Designing a minibinder against the signal recognition particle 9 kDa protein

The starting design is a 63-residue minibinder that lays one strand along a strand of its target, the avian signal recognition particle 9 kDa protein, with a helix packed on either side. All structures and binding outcomes here come from a predictive model, not from experiment.

Target sequence: MPHYQAWEEFTRAAEKLYLADPMKVRVVLKYRHCDGNLCIKVTDDVACLLYRTDQAQDVKKIEKFHSQLMRLMVSKESRSAAMETD

Starting binder sequence: SLERRVRRLAERYAREGGAYLVVFYENGDIDILSSLRAIRFLRNGGSPEEARRRFARDLRSFQ

Structure prediction before any mutation:
């Protein structure tokens, strides 16, 4: 399971994963009290991509990425249906 | 703090319903499980109750 230290590498890998099959991609956020870490995981049930942080300032970019991924999912399906039939 | 920010985020997702399952554990752990398919279903006019039922398998934790 790839554990990315660089946010940009994580987001690039996650975008590639969802482009392969957007319908299989799930996102999970896990906060663990014992070590004070937030983990974002993206998976298609074969690969699992992971980014971990203990910094409160990272919550905003993680929330934004989650929202952007969801928006891309909706756009890709709509765009795929329209563009591919053209 | 990280915990406070994550808890606030989780509470917002819990209010949105349907596409999310949020678990608040007694020990302070928090899981936010999301279904991209459920979100698309809701945006296309689907109901939150039906989304929760249809996409329940997407809302499972994983290692």
């Amino acid at each position: 399971m790839p554990h990315y230290q660089a946010w940009e590498e994580f987001t690039r890998a996650a975008e590639k994963l969802y482009l392969a099959d957007p319908m299989k991609v799930r996102v999970v956020l896990k906060y663990r009290h014992c070590d004070g870490n937030l983990c974002i995981k993206v998976t298609d049930d074969v690969a699992c991509l992971l980014y971990r942080t203990d910094q409160a300032q990272d919550v905003k970019k993680i929330e934004k990425f989650h929202s952007q991924l969801m928006r891309l999912m909706v756009s890709k399906e709509s765009r795929s249906a329209a563009m591919e039939t053209d | 703090s990280l915990e406070r920010r994550v808890r606030r985020l989780a509470e917002r997702y819990a209010r949105e319903g349907g596409a999310y399952l949020v678990v608040f554990y007694e020990n302070g752990d928090i899981d936010i499980l999301s279904s991209l398919r459920a979100i698309r279903f809701l945006r296309n006019g689907g109901s939150p109750e039906e989304a929760r039922r249809r996409f329940a398998r997407d809302l499972r934790s994983f290692q």

Binder residues I30, I32 and S34 make backbone hydrogen bonds with target Y31, L29 and V27. The binder's first helix runs from target Y31 and L38 toward E63 and H66, while its second covers target M23, M70, M73 and E77. Its tail lies near target R26 and K30. Each variant below substitutes binder residues in the incumbent, the best design so far.

The first variant is Y13→R/N27→D/L36→V. Binder Y13 packs on and hydrogen-bonds to target H66, N27 grazes H33, and L36 rests on V25, M70 and M73. In terms of predicted binding, this is an improvement, and it becomes the incumbent. R13 hydrogen-bonds to target S67 and the E63 backbone, V36 lies against M23, M73, K76 and E77, and D27 remains peripheral. The new polar contacts or the repacked second helix could explain the gain.

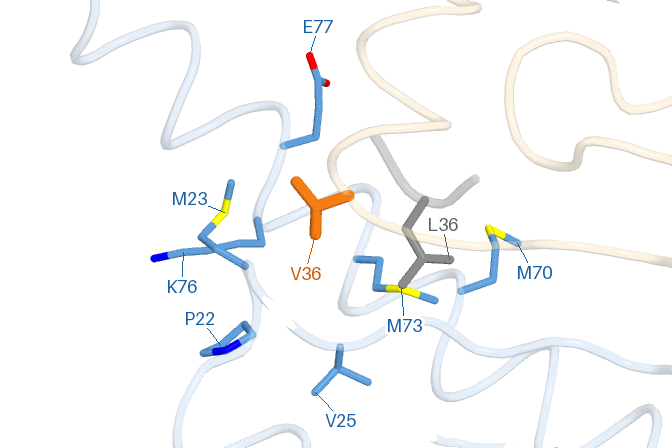
Binder L36→V among target M23, V25, M70, M73 and E77, with the old side chain gray, the new one orange and target residues blue. Here and below, any dashes link polar atoms that lie close in one sampled model; some don't hold up in repeat predictions, and the text doesn't count them.

Next comes R13→Y/L33→Y/S34→L. Binder R13 bonds to target E63 and S67, L33 skims R26 through V28, and S34 pairs with the V27 backbone. Think of this as a predicted downgrade, so the incumbent stays. Y33 packs on target V28 and L34 on V27, but Y13 only brushes H66, and binder A19 and Y20 leave target M70. Those losses may outweigh the added packing.

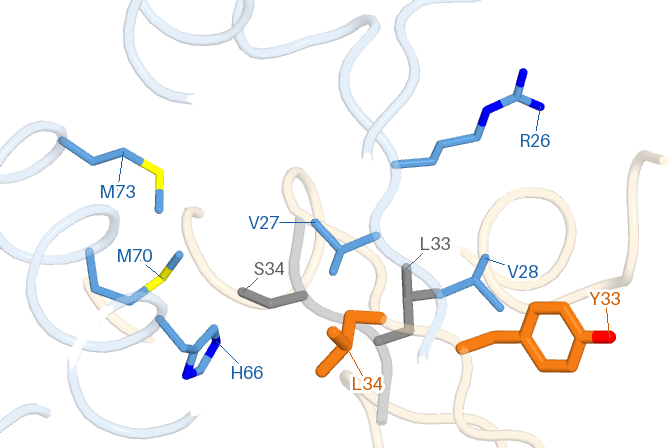
Binder S34→L and L33→Y near target R26, V27, V28, H66, M70 and M73.

In L9→F/I39→M, binder L9 starts against target E63, and I39 against M73, V74 and E77. The model expects binding to fall, and the variant is dropped. F9 reaches target L29 and H66 as well as E63, while M39 covers M70 and V74. Binder L2 loses target L38 and A19 loses M70, suggesting that the new side chains unsettle other contacts.

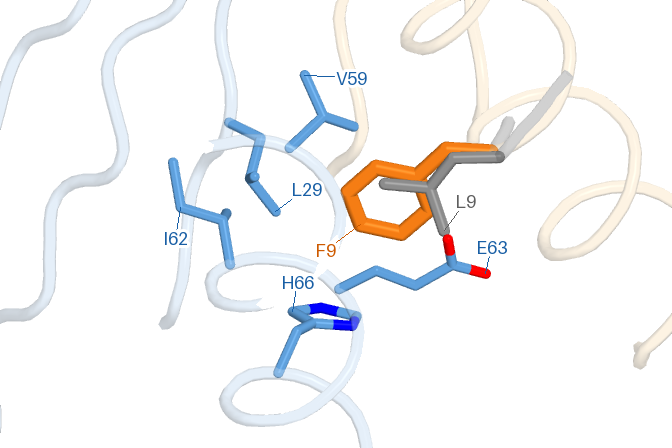
Binder L9→F among target L29, V59, I62, E63 and H66.

R5→H/D27→L replaces binder R5, which packs on target A56 and V59, and D27, at the fringe of H33. For predicted binding, this is a step backward from the incumbent. H5 keeps the same partners and L27 packs on target H33, so the local contacts do not explain the decline. Farther away, binder I32 loses target H66 and A19 loses M70.

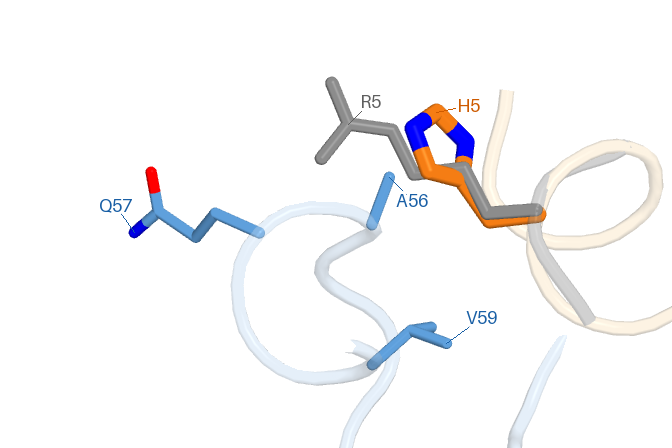
Binder R5→H beside target A56, Q57 and V59.

S1→W/Y20→S changes binder S1, which hardly meets target A56, and Y20, which lies on H66 and M70. The model treats the pair as a downgrade. W1 finds no new partner, and S20 is too short to do more than graze the tyrosine's former site. Although binder R13 moves onto target H66 and M70, it probably cannot replace the ring.

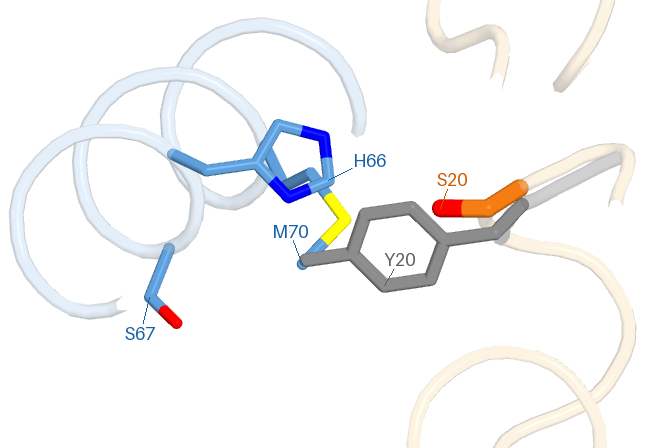
Binder Y20→S near target H66, S67 and M70.

R13→Y/R40→K/D58→E alters three polar contacts. Binder R13 bonds to target E63 and S67, R40 packs on E77 and forms a salt bridge with E84, and D58 touches V28 and bridges to R26. Binding is expected to fall sharply, and the incumbent stands. Y13 packs on target H66, K40 shifts to M23, and E58 retains the R26 bridge. Giving up both arginines' polar contacts is a plausible cause.

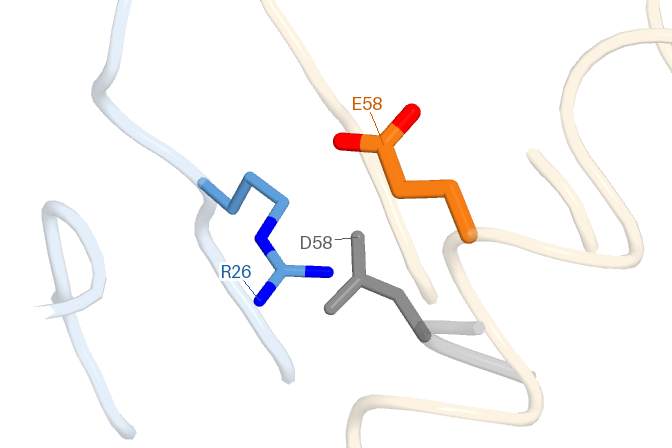
Binder D58→E beside target R26, with the old binder laid onto the new pose.

In E3→D/A19→V/L33→F, binder E3 begins on target Y31, A19 on M70, and L33 loosely over R26 through V28. In terms of predicted binding, this is a long step backward. The model cannot place the variant with confidence, so there are no reliable contacts by which to assign blame.

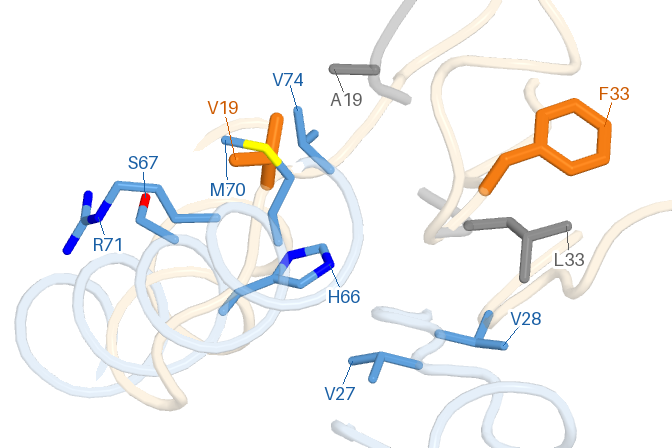
Binder A19→V and L33→F near target V27, V28, M70 and V74, with the variant laid onto the earlier design's pose.

E3→P/V6→K acts on the first helix, where binder E3 packs on target Y31 and V6 on Y31 and L38. Think of it as a large predicted downgrade. K6 keeps that packing and hydrogen-bonds to the target backbone at G36 and N37, but P3 scarcely reaches Y31, and binder L2 loses Y31, N37 and L38. A charge in this hydrophobic patch, or proline's constraint on the backbone, may dislodge the start of the helix.

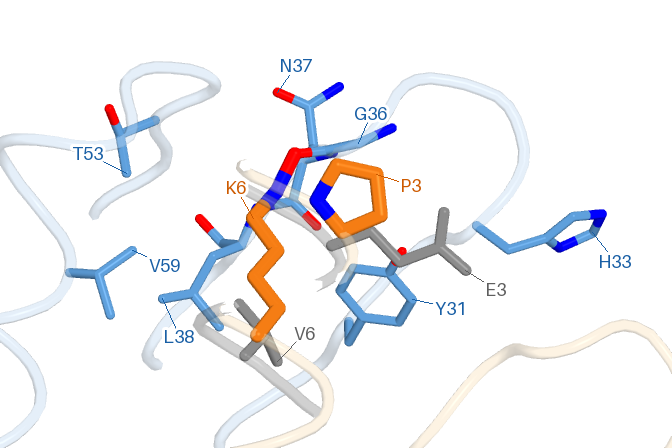
Binder V6→K and E3→P near target Y31, G36, N37 and L38.

I30→V/V36→N/D58→E spans three regions. Binder I30 makes backbone bonds with target Y31 and R32, V36 packs on M23, M73, K76 and E77, and D58 touches V28 and bridges to R26. The model expects binding to fall, leaving the incumbent in place. V30 loses the bond to target R32 and E58 the salt bridge, while N36 turns to bond with the P22 backbone. An amide may also suit the neighboring methionines less well than valine does.

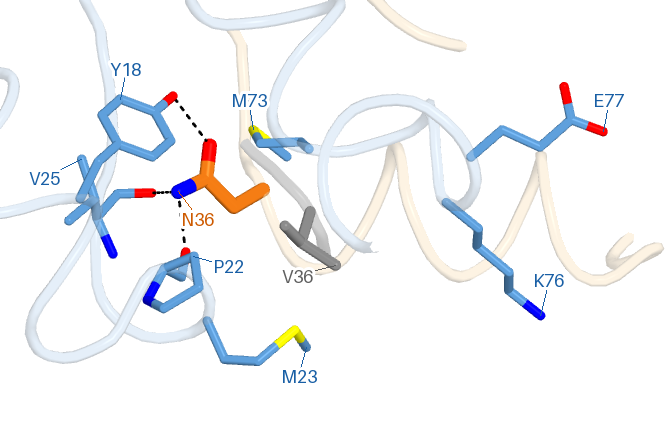
Binder V36→N among target P22, M23, M73, K76 and E77.

In I30→T/I32→V/R43→K, binder I30 and I32 initially pair with target Y31 and L29, I32 also packs on L29 and H66, and R43 bridges to E77. Predicted binding ends up far behind the incumbent's. No trustworthy arrangement of the complex emerges. Trimming both isoleucines could weaken the pairing strand, but there are no contacts to confirm it.

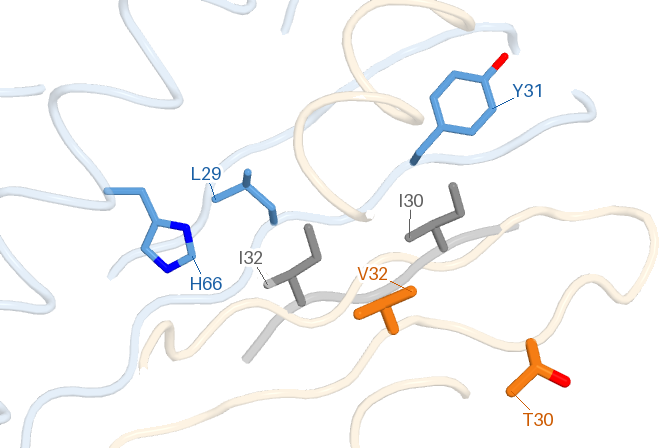
Binder I32→V and I30→T near target L29, Y31 and H66, with the variant laid onto the earlier design's pose.

A19→Y/P48→N changes binder A19, which touches target M70, and P48, which has no lasting target contact. Think of this as a predicted upgrade, and the new incumbent. Y19 covers target V74 as well as M70, while N48 stays off the interface. The ring's wider hydrophobic coverage is the likelier cause, though an effect of N48 on the binder's fold cannot be excluded.

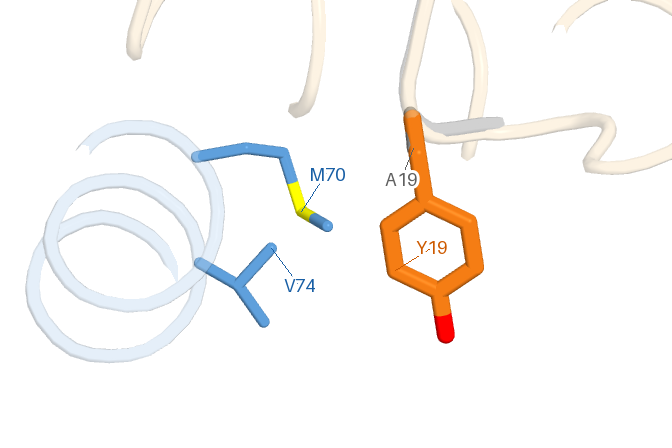
Binder A19→Y against target M70 and V74.

S34→V stands alone. Binder S34 pairs with the target's V27 backbone and hydrogen-bonds to H66. The model expects binding to rise, and the substitution is carried forward. V34 keeps the backbone bond and trades the side-chain bond for packing on target M70 and M73. Valine favors strands and probably suits this hydrophobic recess; the longer leucine, tried earlier with other substitutions, packed on V27 instead.

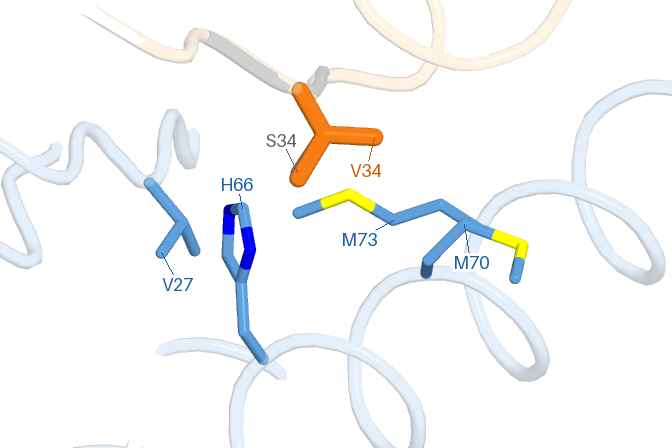
Binder S34→V among target V27, H66, M70 and M73.

R12→H/S35→V/R57→Y replaces binder R12, which bridges to target E63, S35, which packs on R26, and R57, which bridges to D45 but sits near the like-charged R26. In terms of predicted binding, it is a major step back. Y57 packs on target R26, but H12 and V35 lose steady contact, and binder R13 gives up its E63 bridge and S67 bond. The lost salt bridges likely cost more than relieving the repulsion gains.

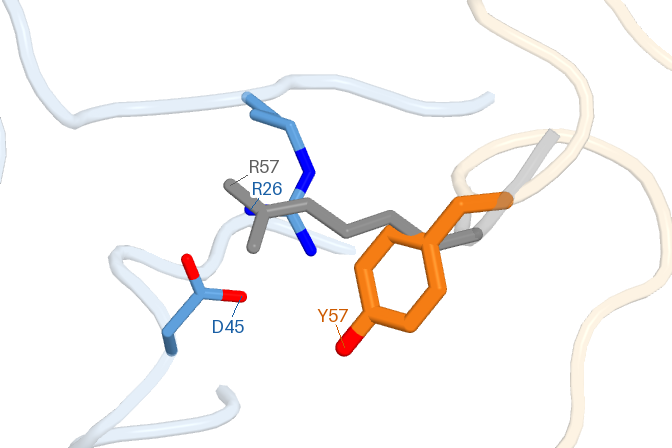
Binder R57→Y near target R26 and D45.

In R13→H/Y19→I, binder R13 starts out bonded to target E63 and S67, and Y19 packed on M70 and V74. The model regards this as neutral for binding, and the incumbent remains. I19 covers the same residues, suggesting that an aromatic ring is unnecessary there. H13 only grazes target E63 and H66, and the contacts do not clearly show why losing the arginine is tolerated.

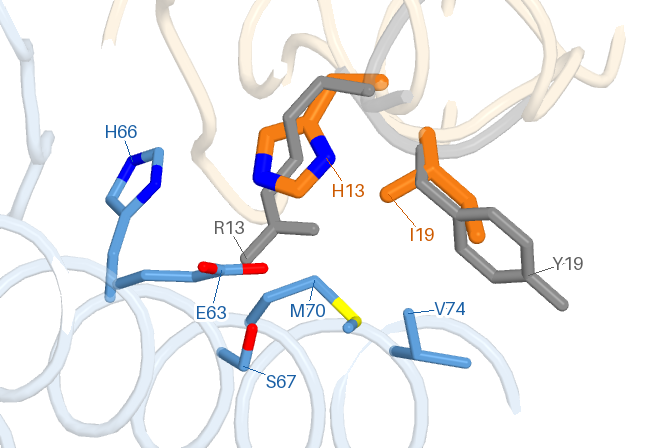
Binder R13→H and Y19→I near target E63, H66, S67, M70 and V74.

R43→K exchanges the binder arginine that bridges to target E77. Binding is expected to hold, so the incumbent is kept. K43 makes the same bridge, and either positive side chain seems to serve. This also points to the strand substitutions as the trouble in I30→T/I32→V/R43→K, although that variant had an earlier parent.

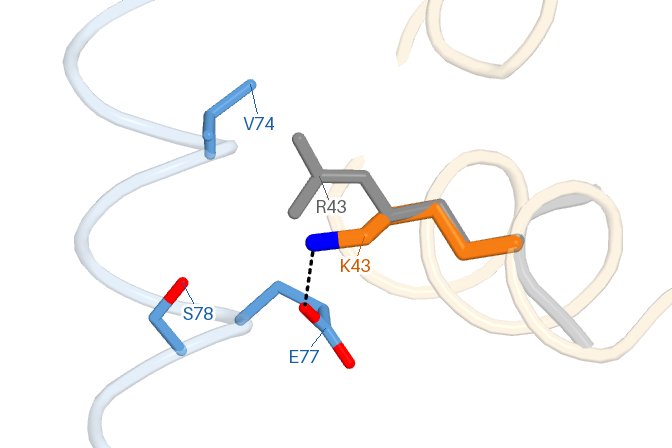
Binder R43→K near target V74, E77 and S78.

R13→L tests by itself the binder residue that bonds to target E63 and S67. For predicted binding, it is a step backward from the incumbent. L13 finds no steady partner, and binder D29, I30 and D31 lose polar bonds to target R32. Since histidine was tolerated alongside Y19→I, this site may favor a polar side chain without strictly needing arginine.

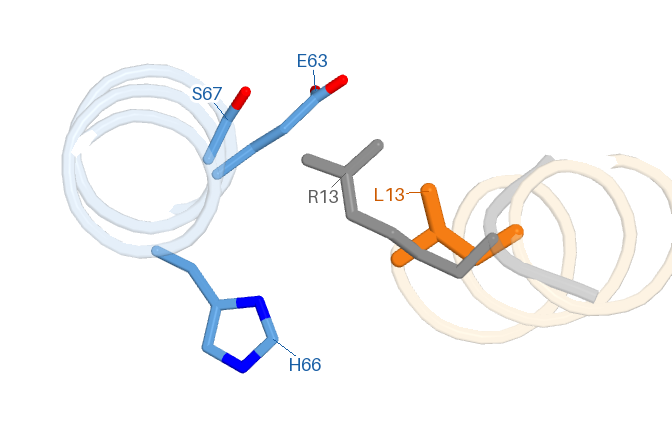
Binder R13→L near target E63, H66 and S67.

L2→W/R37→K/D58→Q changes binder L2, nestled among target Y31, N37, L38, D54 and A56, along with R37, on M23, and D58, bonded to R26 and K30. Think of it as a predicted downgrade that leaves the incumbent standing. W2 spreads to target T53, Q55 and V59, but K37 hardly reaches M23, Q58 loses both bonds, and binder R57 loses its bridge to target D45. The extra packing apparently fails to offset these losses.

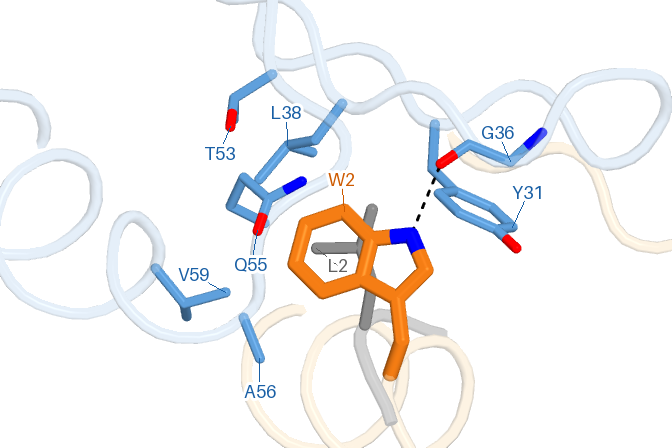
Binder L2→W among target Y31, L38, T53, Q55, A56 and V59.

The best design overall carries Y13→R/A19→Y/N27→D/S34→V/L36→V/P48→N. It is predicted to bind far better than the starting design, with a confidently modelled interface.

Final binder sequence: SLERRVRRLAERRAREGGYYLVVFYEDGDIDILVSVRAIRFLRNGGSNEEARRRFARDLRSFQ

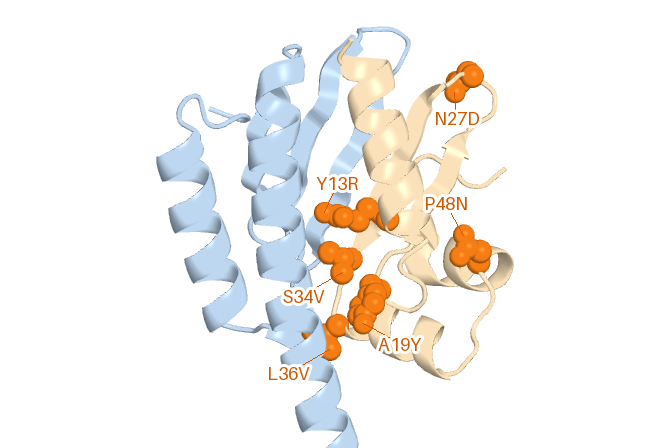
The final complex, with the target pale blue, the binder pale orange and side chains that differ from the start as orange spheres.

Against this target, the predictions favor a binder strand that pairs through positions 30, 32 and 34 with target Y31, L29 and V27, keeping isoleucine at the first two and valine at the third. They favor hydrophobic cover for the target helix from H66 to V74: tyrosine or isoleucine at binder position 19, tyrosine at 20, valine at 36 and isoleucine at 39. Binder L2 and V6 cover the other hydrophobic patch, at target Y31 and L38.

Around these patches, the predictions favor complementary charge: binder R12 and R13 at target E63, R40 and either arginine or lysine at 43 beside target E77, and binder D58 at target R26. Leucine at binder position 13 is disfavored on its own. Other warnings come from combined substitutions and are less certain: avoid proline at 3 with lysine at 6, trimming the strand's isoleucines, shrinking Y20, and trading salt bridges for bulk.